# Changing a minibinder against ArsD, one residue at a time

The target was ArsD, the arsenical resistance operon trans-acting repressor from Marinococcus luteus, or possibly one domain of it.

Target sequence: MTKVRIYDPAMCCDTGVCGPGTDPELVRIAAAVERLQQQGYDIERYNLSNQPEQFAAAKDVTERITTDGIEALPIVLKDGAIVLTAGYPDVEQLADWFDAKAEELQPERNVPTVELSFNTRYSK

The starting design was a helical minibinder of 68 residues: GKSEKKKKETIDFLIKLIKNLPKFLAKRIKKLKEKGGASEEDIKKAIKETIEYRAFLEEALKKVLKQD

Predicted starting complex, target first:
């Protein structure tokens, strides 16, 4: 069974409003990972702040960060082998790795757009 | 046990990463200059990001040291 592990560079400010919440690519990857997990696929994301032990346990990850620096993140392992550095897989790559349908991994676009003009990330 | 070995490995990794931050910064600045125009803003950004990453790694290290 295909096993995918994503090692995030994620840095968040204390409020949690910085970083991935404002990047459409990060929204897409978060939704795709969640949908794959809900369908029982073996995919996990690790954050250096919350799961540093998972980084330390991944020898190839630690060696790559030591050699290339923090800019090597995100690092993606597929079946224990690095397949991507400094980038996330797109939805079609994930679908191919798991033999899943790409349209099932994308966030829904037809949610009613009832007053989404509030700036939830930076609104005060 | 396994928990203690895992904790030691995590601590060693974080310390090594923190120690290497100046080296990573130097490499990043060198790469920026090789592109023929490392602006003062590019260099300030690299330094700022390195300082932020150091604080982030030190916080992670503190959390791991508190685990039992």
């Amino acid at each position: 069974m295909t096993k995918v592990r994503i090692y995030d560079p994620a840095m968040c400010c204390d409020t949690g409003v910085c970083g991935p919440g404002t990047d459409p690519e990060l929204v897409r990857i978060a939704a795709a990972v969640e949908r794959l997990q809900q369908q029982g696929y073996d995919i996990e994301r690790y954050n250096l702040s919350n799961q540093p032990e998972q980084f330390a346990a991944a020898k190839d990850v630690t060696e790559r960060i030591t050699t290339d620096g923090i800019e090597a993140l995100p690092i993606v392992l597929k079946d224990g082998a690095i397949v991507l550095t400094a980038g996330y897989p797109d939805v079609e790559q994930l679908a191919d790795w798991f033999d899943a349908k790409a349209e099932e991994l994308q966030p829904e676009r037809n949610v009613p757009t009832v007053e989404l003009s509030f700036n939830t990330r930076y609104s005060k | 046990g396994k928990s203690e070995k895992k904790k030691k490995e995590t601590i060693d990794f974080l310390i090594k990463l923190i120690k290497n931050l100046p080296k990573f910064l130097a490499k990043r600045i060198k790469k920026l200059k090789e592109k023929g125009g490392a602006s003062e803003e590019d260099i300030k950004k690299a330094i700022k990001e390195t300082i932020e990453y150091r604080a982030f790694l030190e916080e992670a290290l503190k959390k791991v040291l508190k685990q039992d």

The site combined a helical surface, running from the target's Pro52 to Glu71, with loop residues such as Met11 and Leu48. The binder's first helix lay along the helical surface, while its second reached the loops. All structures and outcomes here came from computation, with nothing measured at the bench.

## 1. Phe24→Ala

With Phe24→Ala in place, predicted binding fell. The ring on the binder's first helix had rested against the target's Thr66 and Gly69, whereas alanine only grazed Gly69. Binder Phe56 also lost target Leu48. Glycine leaves its backbone exposed, and a methyl group probably could not cover that surface as a ring did.

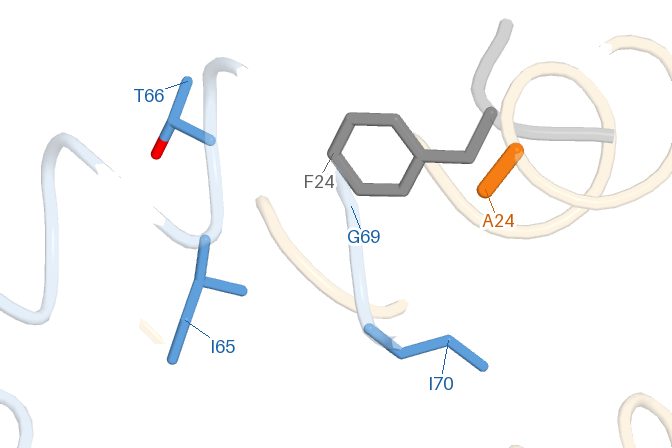
Phe24→Ala beside target Ile65, Thr66, Gly69 and Ile70, with the old side chain gray, the new one orange and target residues blue. Here and below, any dashes link polar atoms that lie close in one sampled model; only those that persist from model to model count as bonds in the text.

## 2. Lys16→Gln

The prediction was that Lys16→Gln strengthened binding. Lysine, on the first helix, had leaned on target Thr66, while the neutral glutamine made no lasting contact. Elsewhere, binder Phe24 gained target Ile70, binder Tyr53 hydrogen-bonded to the target's Ala10 backbone, and binder Phe56 left target Leu48 and Ser49. The benefit may have come from this resettling, and the candidate became the running best.

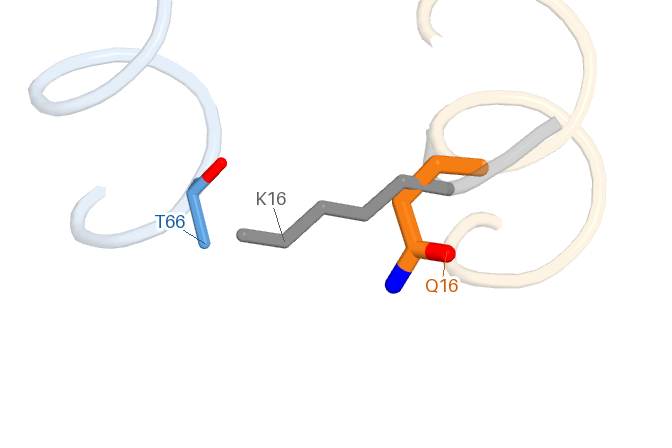
Lys16→Gln next to target Thr66.

## 3. Phe56→Leu

Phe56→Leu, placed in the running best, appeared favorable to modelled binding. This second-helix phenylalanine had by now settled against the target's Ala10, Met11 and Cys12, and leucine kept Ala10 and Met11. A smaller nonpolar side chain perhaps fitted the loop more comfortably. The change was carried forward.

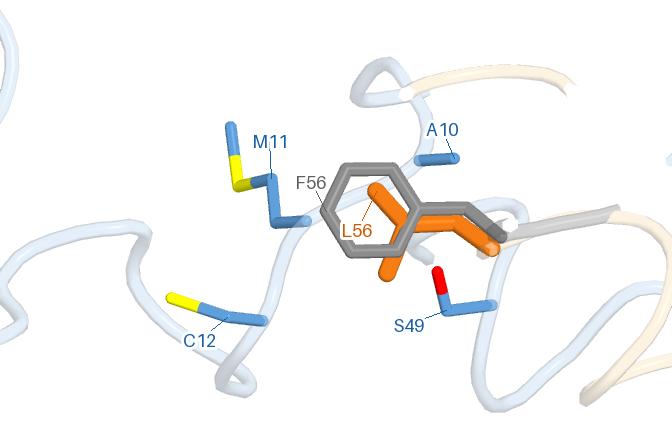
Phe56→Leu near target Ala10, Met11, Cys12 and Ser49.

## 4. Phe24→Val

With Phe24→Val, computed binding dropped sharply. The ring had covered target Thr66, Gly69 and Ile70, but valine scarcely reached Gly69. Binder Leu21 and Arg28 lost their packing against target Ile70 and Glu71, respectively, and binder Lys27 lost its hydrogen bond to the target's Thr67 backbone. Being nonpolar was apparently not enough without the ring's reach.

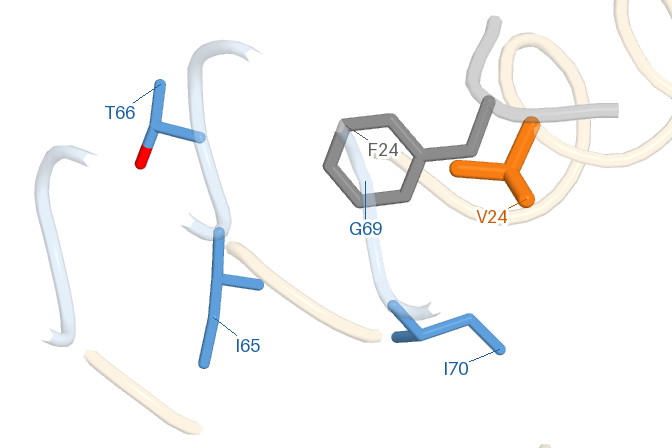
Phe24→Val facing target Ile65, Thr66, Gly69 and Ile70.

## 5. Leu56→Val

Leu56→Val was expected to leave binding about unchanged. Leucine's contacts with target Ala10 and Met11 gave way to light touches on those residues and Ser49, while binder Tyr53 gained target Met11 and lost Pro9. Close packing at position 56 seemed dispensable. Leucine stayed.

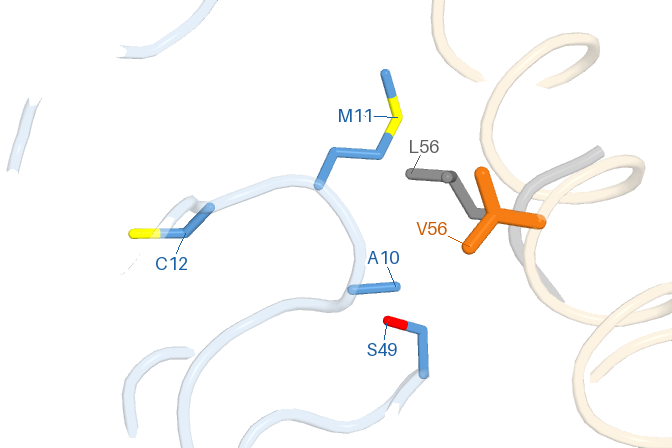
Leu56→Val near target Ala10, Met11, Cys12 and Ser49.

## 6. Tyr53→Phe

Tyr53→Phe looked strongly unfavorable to predicted binding. Without the hydroxyl, this second-helix ring still met target Ala10, Leu48 and Ile70, but lost Pro9 and the hydrogen bond to Ala10's backbone. Binder Leu21 and Leu56 also lost contacts, while Lys6 and Leu17 gained some. With so much shifting, the missing bond could not be singled out as the cause.

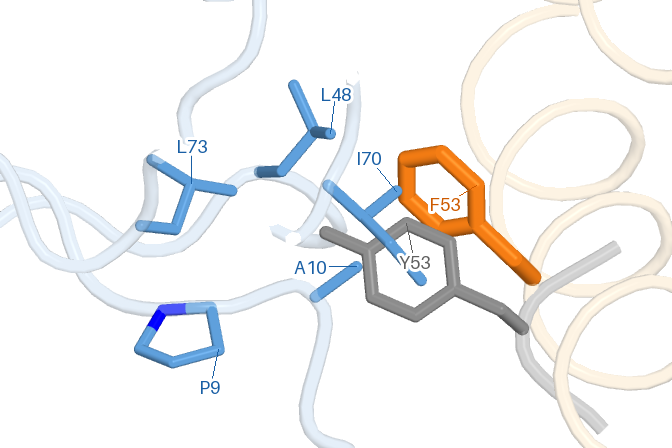
Tyr53→Phe among target Pro9, Ala10, Leu48, Ile70 and Leu73.

## 7. Leu57→Asn

With Leu57→Asn in place, modelled binding fell steeply. The second-helix leucine had sat against target Leu48, which asparagine only brushed. Binder Tyr53 lost its hydrogen bond too, although binder Lys6 gained target Glu53. A polar amide was probably a poor partner for that greasy side chain.

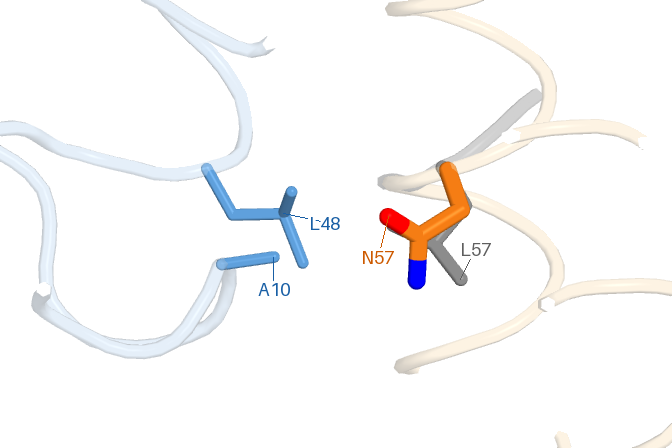
Leu57→Asn beside target Ala10 and Leu48.

## 8. Tyr53→Leu

The prediction for Tyr53→Leu was stronger binding. Of tyrosine's target partners, Pro9, Ala10, Leu48 and Ile70, leucine kept only Ile70, and it made no hydrogen bond. Binder Leu17 also replaced Leu21 against that isoleucine. So the bond was not essential, and a compact aliphatic group may have let the helices seat better. This became the running best.

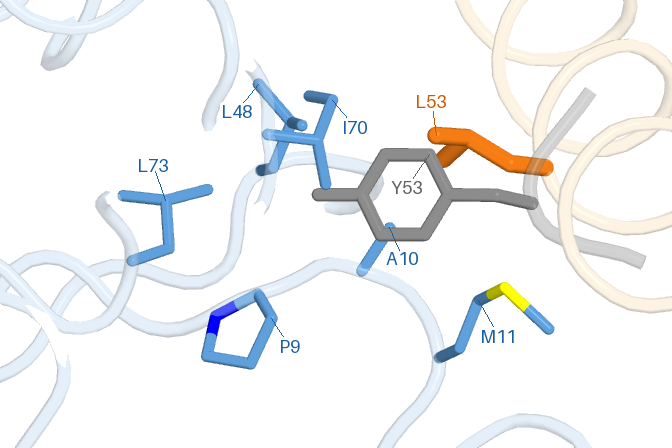
Tyr53→Leu among target Pro9, Ala10, Met11, Leu48, Ile70 and Leu73.

## 9. Leu53→Val

Leu53→Val seemed inconsequential for computed binding. Valine held on to target Ile70 and added Met11, while binder Leu21 took Ile70 back from Leu17. Either branched side chain apparently suited the spot, and leucine was retained.

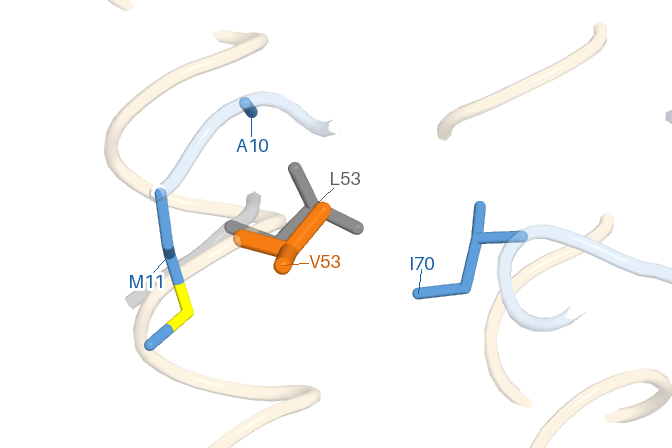
Leu53→Val near target Ala10, Met11 and Ile70.

## 10. Glu49→Ile

With Glu49→Ile, predicted binding declined. The second-helix glutamate had only skimmed target Met11, and isoleucine did little more, skimming Met11 and Gly16. Meanwhile, binder Leu17 lost target Ile70 and binder Phe24 lost target Thr66. Nonpolar bulk at this edge seemed to disturb packing elsewhere without supplying much of its own.

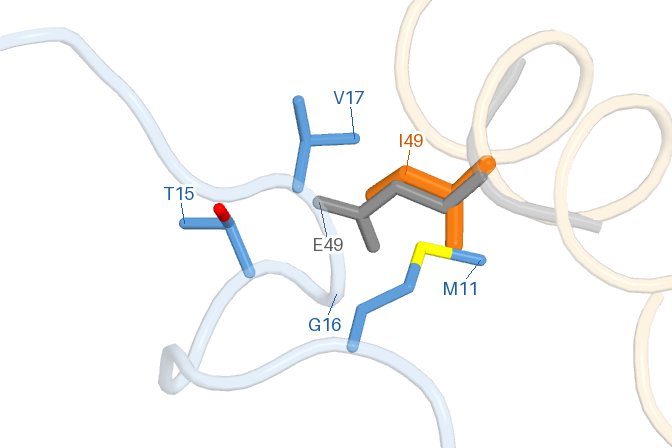
Glu49→Ile near target Met11, Thr15, Gly16 and Val17.

## 11. Thr10→Ile

Thr10→Ile was predicted to weaken binding greatly. Both side chains, early in the first helix, lay against target Pro52 and Glu53, so the contacts did not explain the drop. Threonine's small size or its hydroxyl may have mattered.

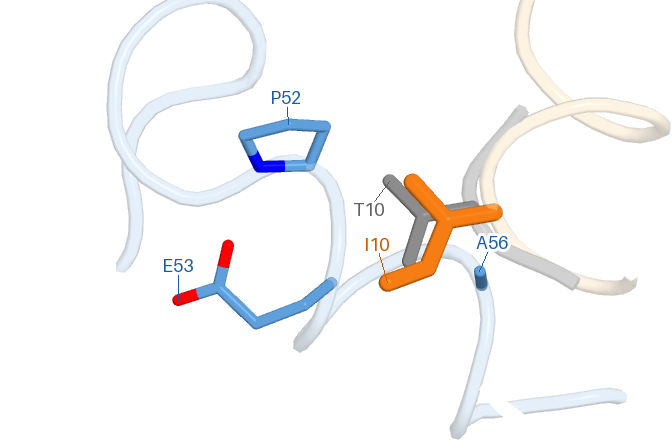
Thr10→Ile against target Pro52, Glu53 and Ala56.

## 12. Phe24→Ser

In the running best, Phe24→Ser appeared unfavorable to modelled binding. The ring had spanned target Ile65, Thr66, Gly69 and Ile70, while serine merely brushed Gly69, Ile70 and Glu71. Binder Phe13 gained target Ile65, but Lys27's backbone hydrogen bond and Arg28's salt bridge to target Glu71 both vanished. The ring likely helped hold those polar neighbors in position.

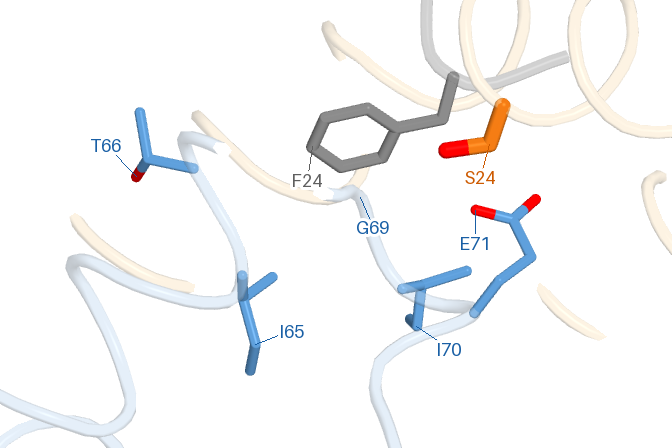
Phe24→Ser facing target Ile65, Thr66, Gly69, Ile70 and Glu71.

## 13. Leu53→Met

With Leu53→Met in place, computed binding went down. Methionine kept target Ile70 and reached Ala10 as well, but binder Phe24 lost target Thr66. The longer, more flexible chain perhaps fitted less well than a compact, branched one.

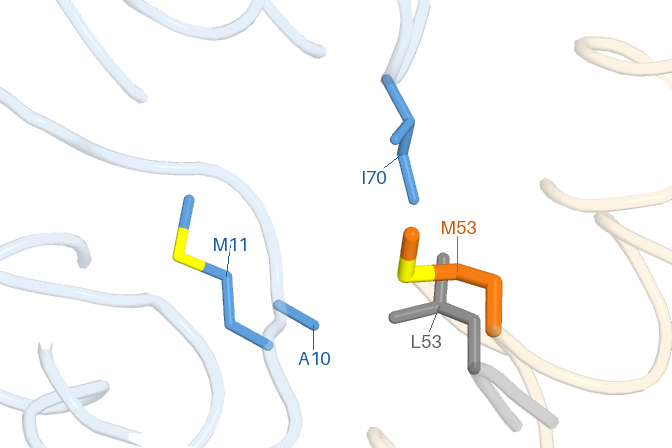
Leu53→Met near target Ala10, Met11 and Ile70.

## 14. Glu49→Arg

Glu49→Arg was expected to leave binding much as it was. Like glutamate, arginine made only glancing contact with target Met11, suggesting an exposed position that accepted either charge. Glutamate stayed.

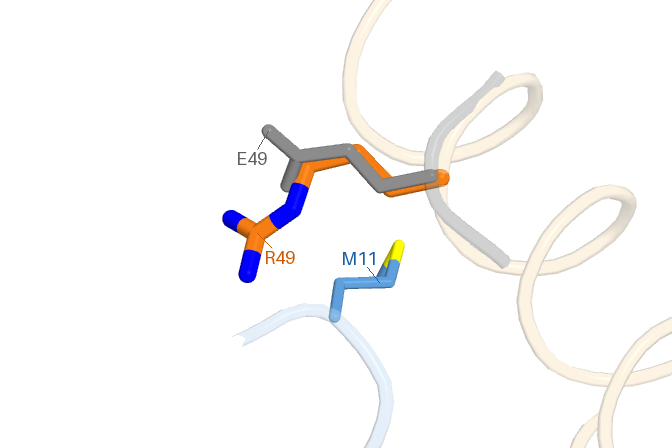
Glu49→Arg beside target Met11.

## 15. Thr10→Asn

Thr10→Asn looked very unfavorable to predicted binding. Threonine had nestled against target Pro52 and Glu53, but this candidate could not be placed reliably on the target, so its contacts were unknown. Since isoleucine also fared badly, threonine's particular mix of size, shape and polarity seemed important.

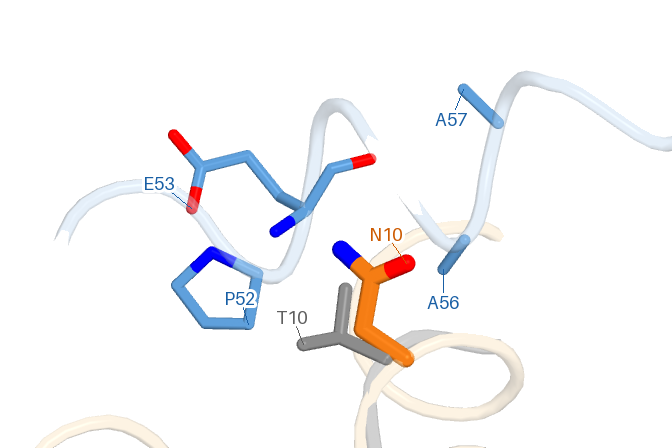
Thr10→Asn, laid onto the earlier design's pose, near target Pro52, Glu53, Ala56 and Ala57.

## 16. Leu17→Met

With Leu17→Met, modelled binding stayed about level. This first-helix position exchanged target Leu48 and Ile70 for Ile65, and binder Leu56 lost target Ala10. One nonpolar contact may have made up for the others. Leucine was kept.

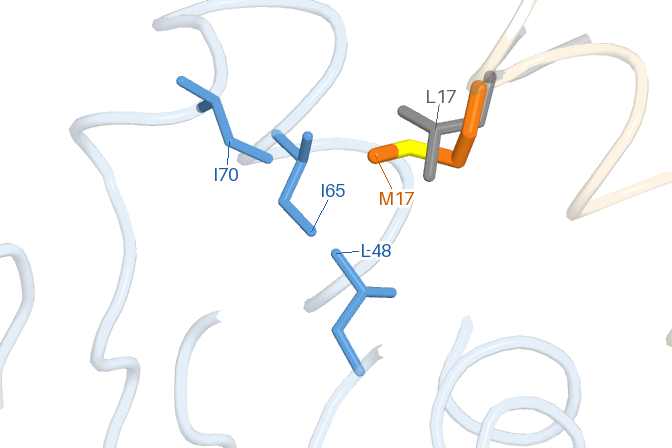
Leu17→Met among target Leu48, Ile65 and Ile70.

## 17. Lys23→Glu

The prediction was that Lys23→Glu made little difference to binding. The first-helix lysine had just grazed target Thr66, and glutamate found no consistent partner. Binder Lys27 lost its hydrogen bond to the target's Thr67 backbone, which suggested that bond was expendable. The change was not adopted.

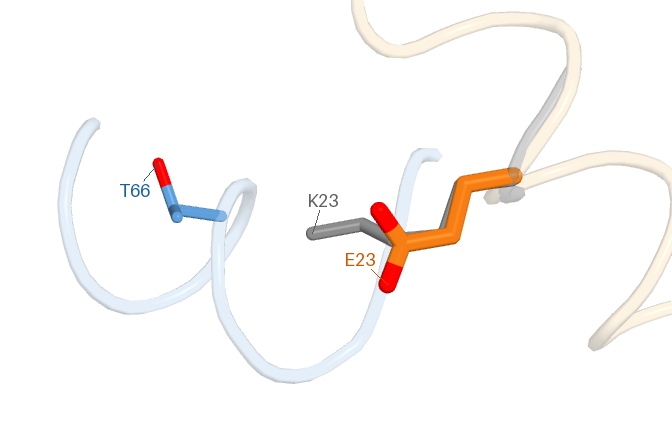
Lys23→Glu next to target Thr66.

## 18. Lys31→Glu

Lys31→Glu seemed neutral for computed binding. Late in the first helix, lysine's faint touch on target Glu71 disappeared, while binder Lys27 gained a hydrogen bond to the target's Asp68 backbone. Position 31 was probably too peripheral for its charge to matter, and lysine stayed.

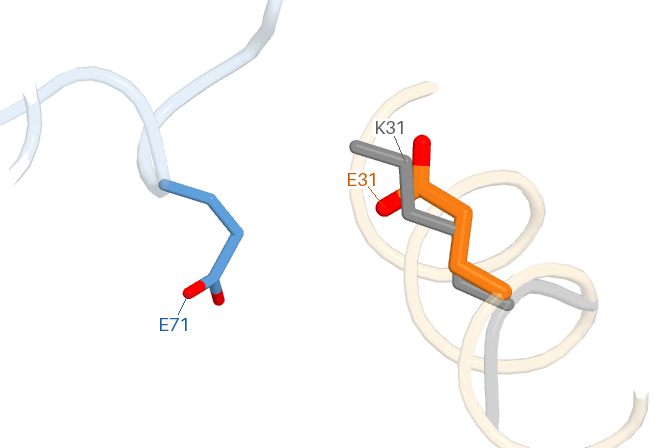
Lys31→Glu next to target Glu71.

## What this target wants from a binder

The overall best was candidate 8, carrying Lys16→Gln, Phe56→Leu and Tyr53→Leu. It was predicted to bind far better than the start, with a confidently modelled interface.

Final sequence: GKSEKKKKETIDFLIQLIKNLPKFLAKRIKKLKEKGGASEEDIKKAIKETIELRALLEEALKKVLKQD

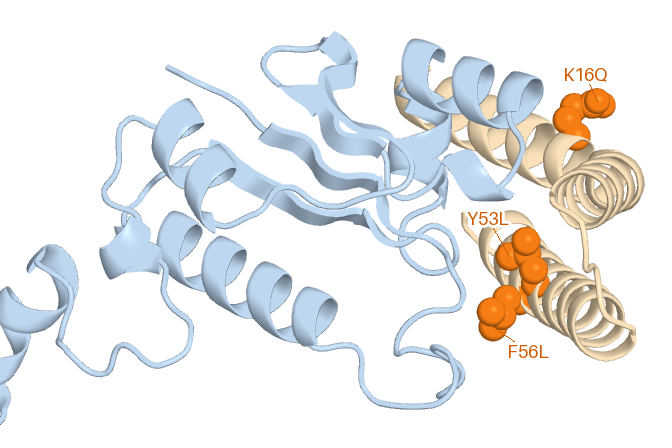
The whole final complex, with the target pale blue, the binder pale orange and side chains that differ from the start as orange spheres.

On the binder's first helix, the predictions favored threonine at position 10 against target Pro52 and Glu53, and a large ring at 24 over target Ile65, Thr66, Gly69 and Ile70. Position 16 did better as glutamine than lysine, and 17 accepted leucine or methionine. Binder Phe13 lay against target Leu48, Phe55, Ala56 and Thr62, Leu14 against Pro52, and Arg28 formed a salt bridge with Glu71, though none of these was varied.

On the second helix, the predictions favored compact nonpolar side chains: leucine or valine at 53 against target Ile70, the same at 56 beside the target's Ala10 loop, and leucine at 57 against target Leu48. Reversing the charge at binder positions 23, 31 or 49 mattered little.

The predictions argued against shrinking Phe24, replacing Thr10 with isoleucine or asparagine, and putting rings at 53 or 56. They also disfavored methionine at 53, isoleucine at 49 and a polar amide at 57.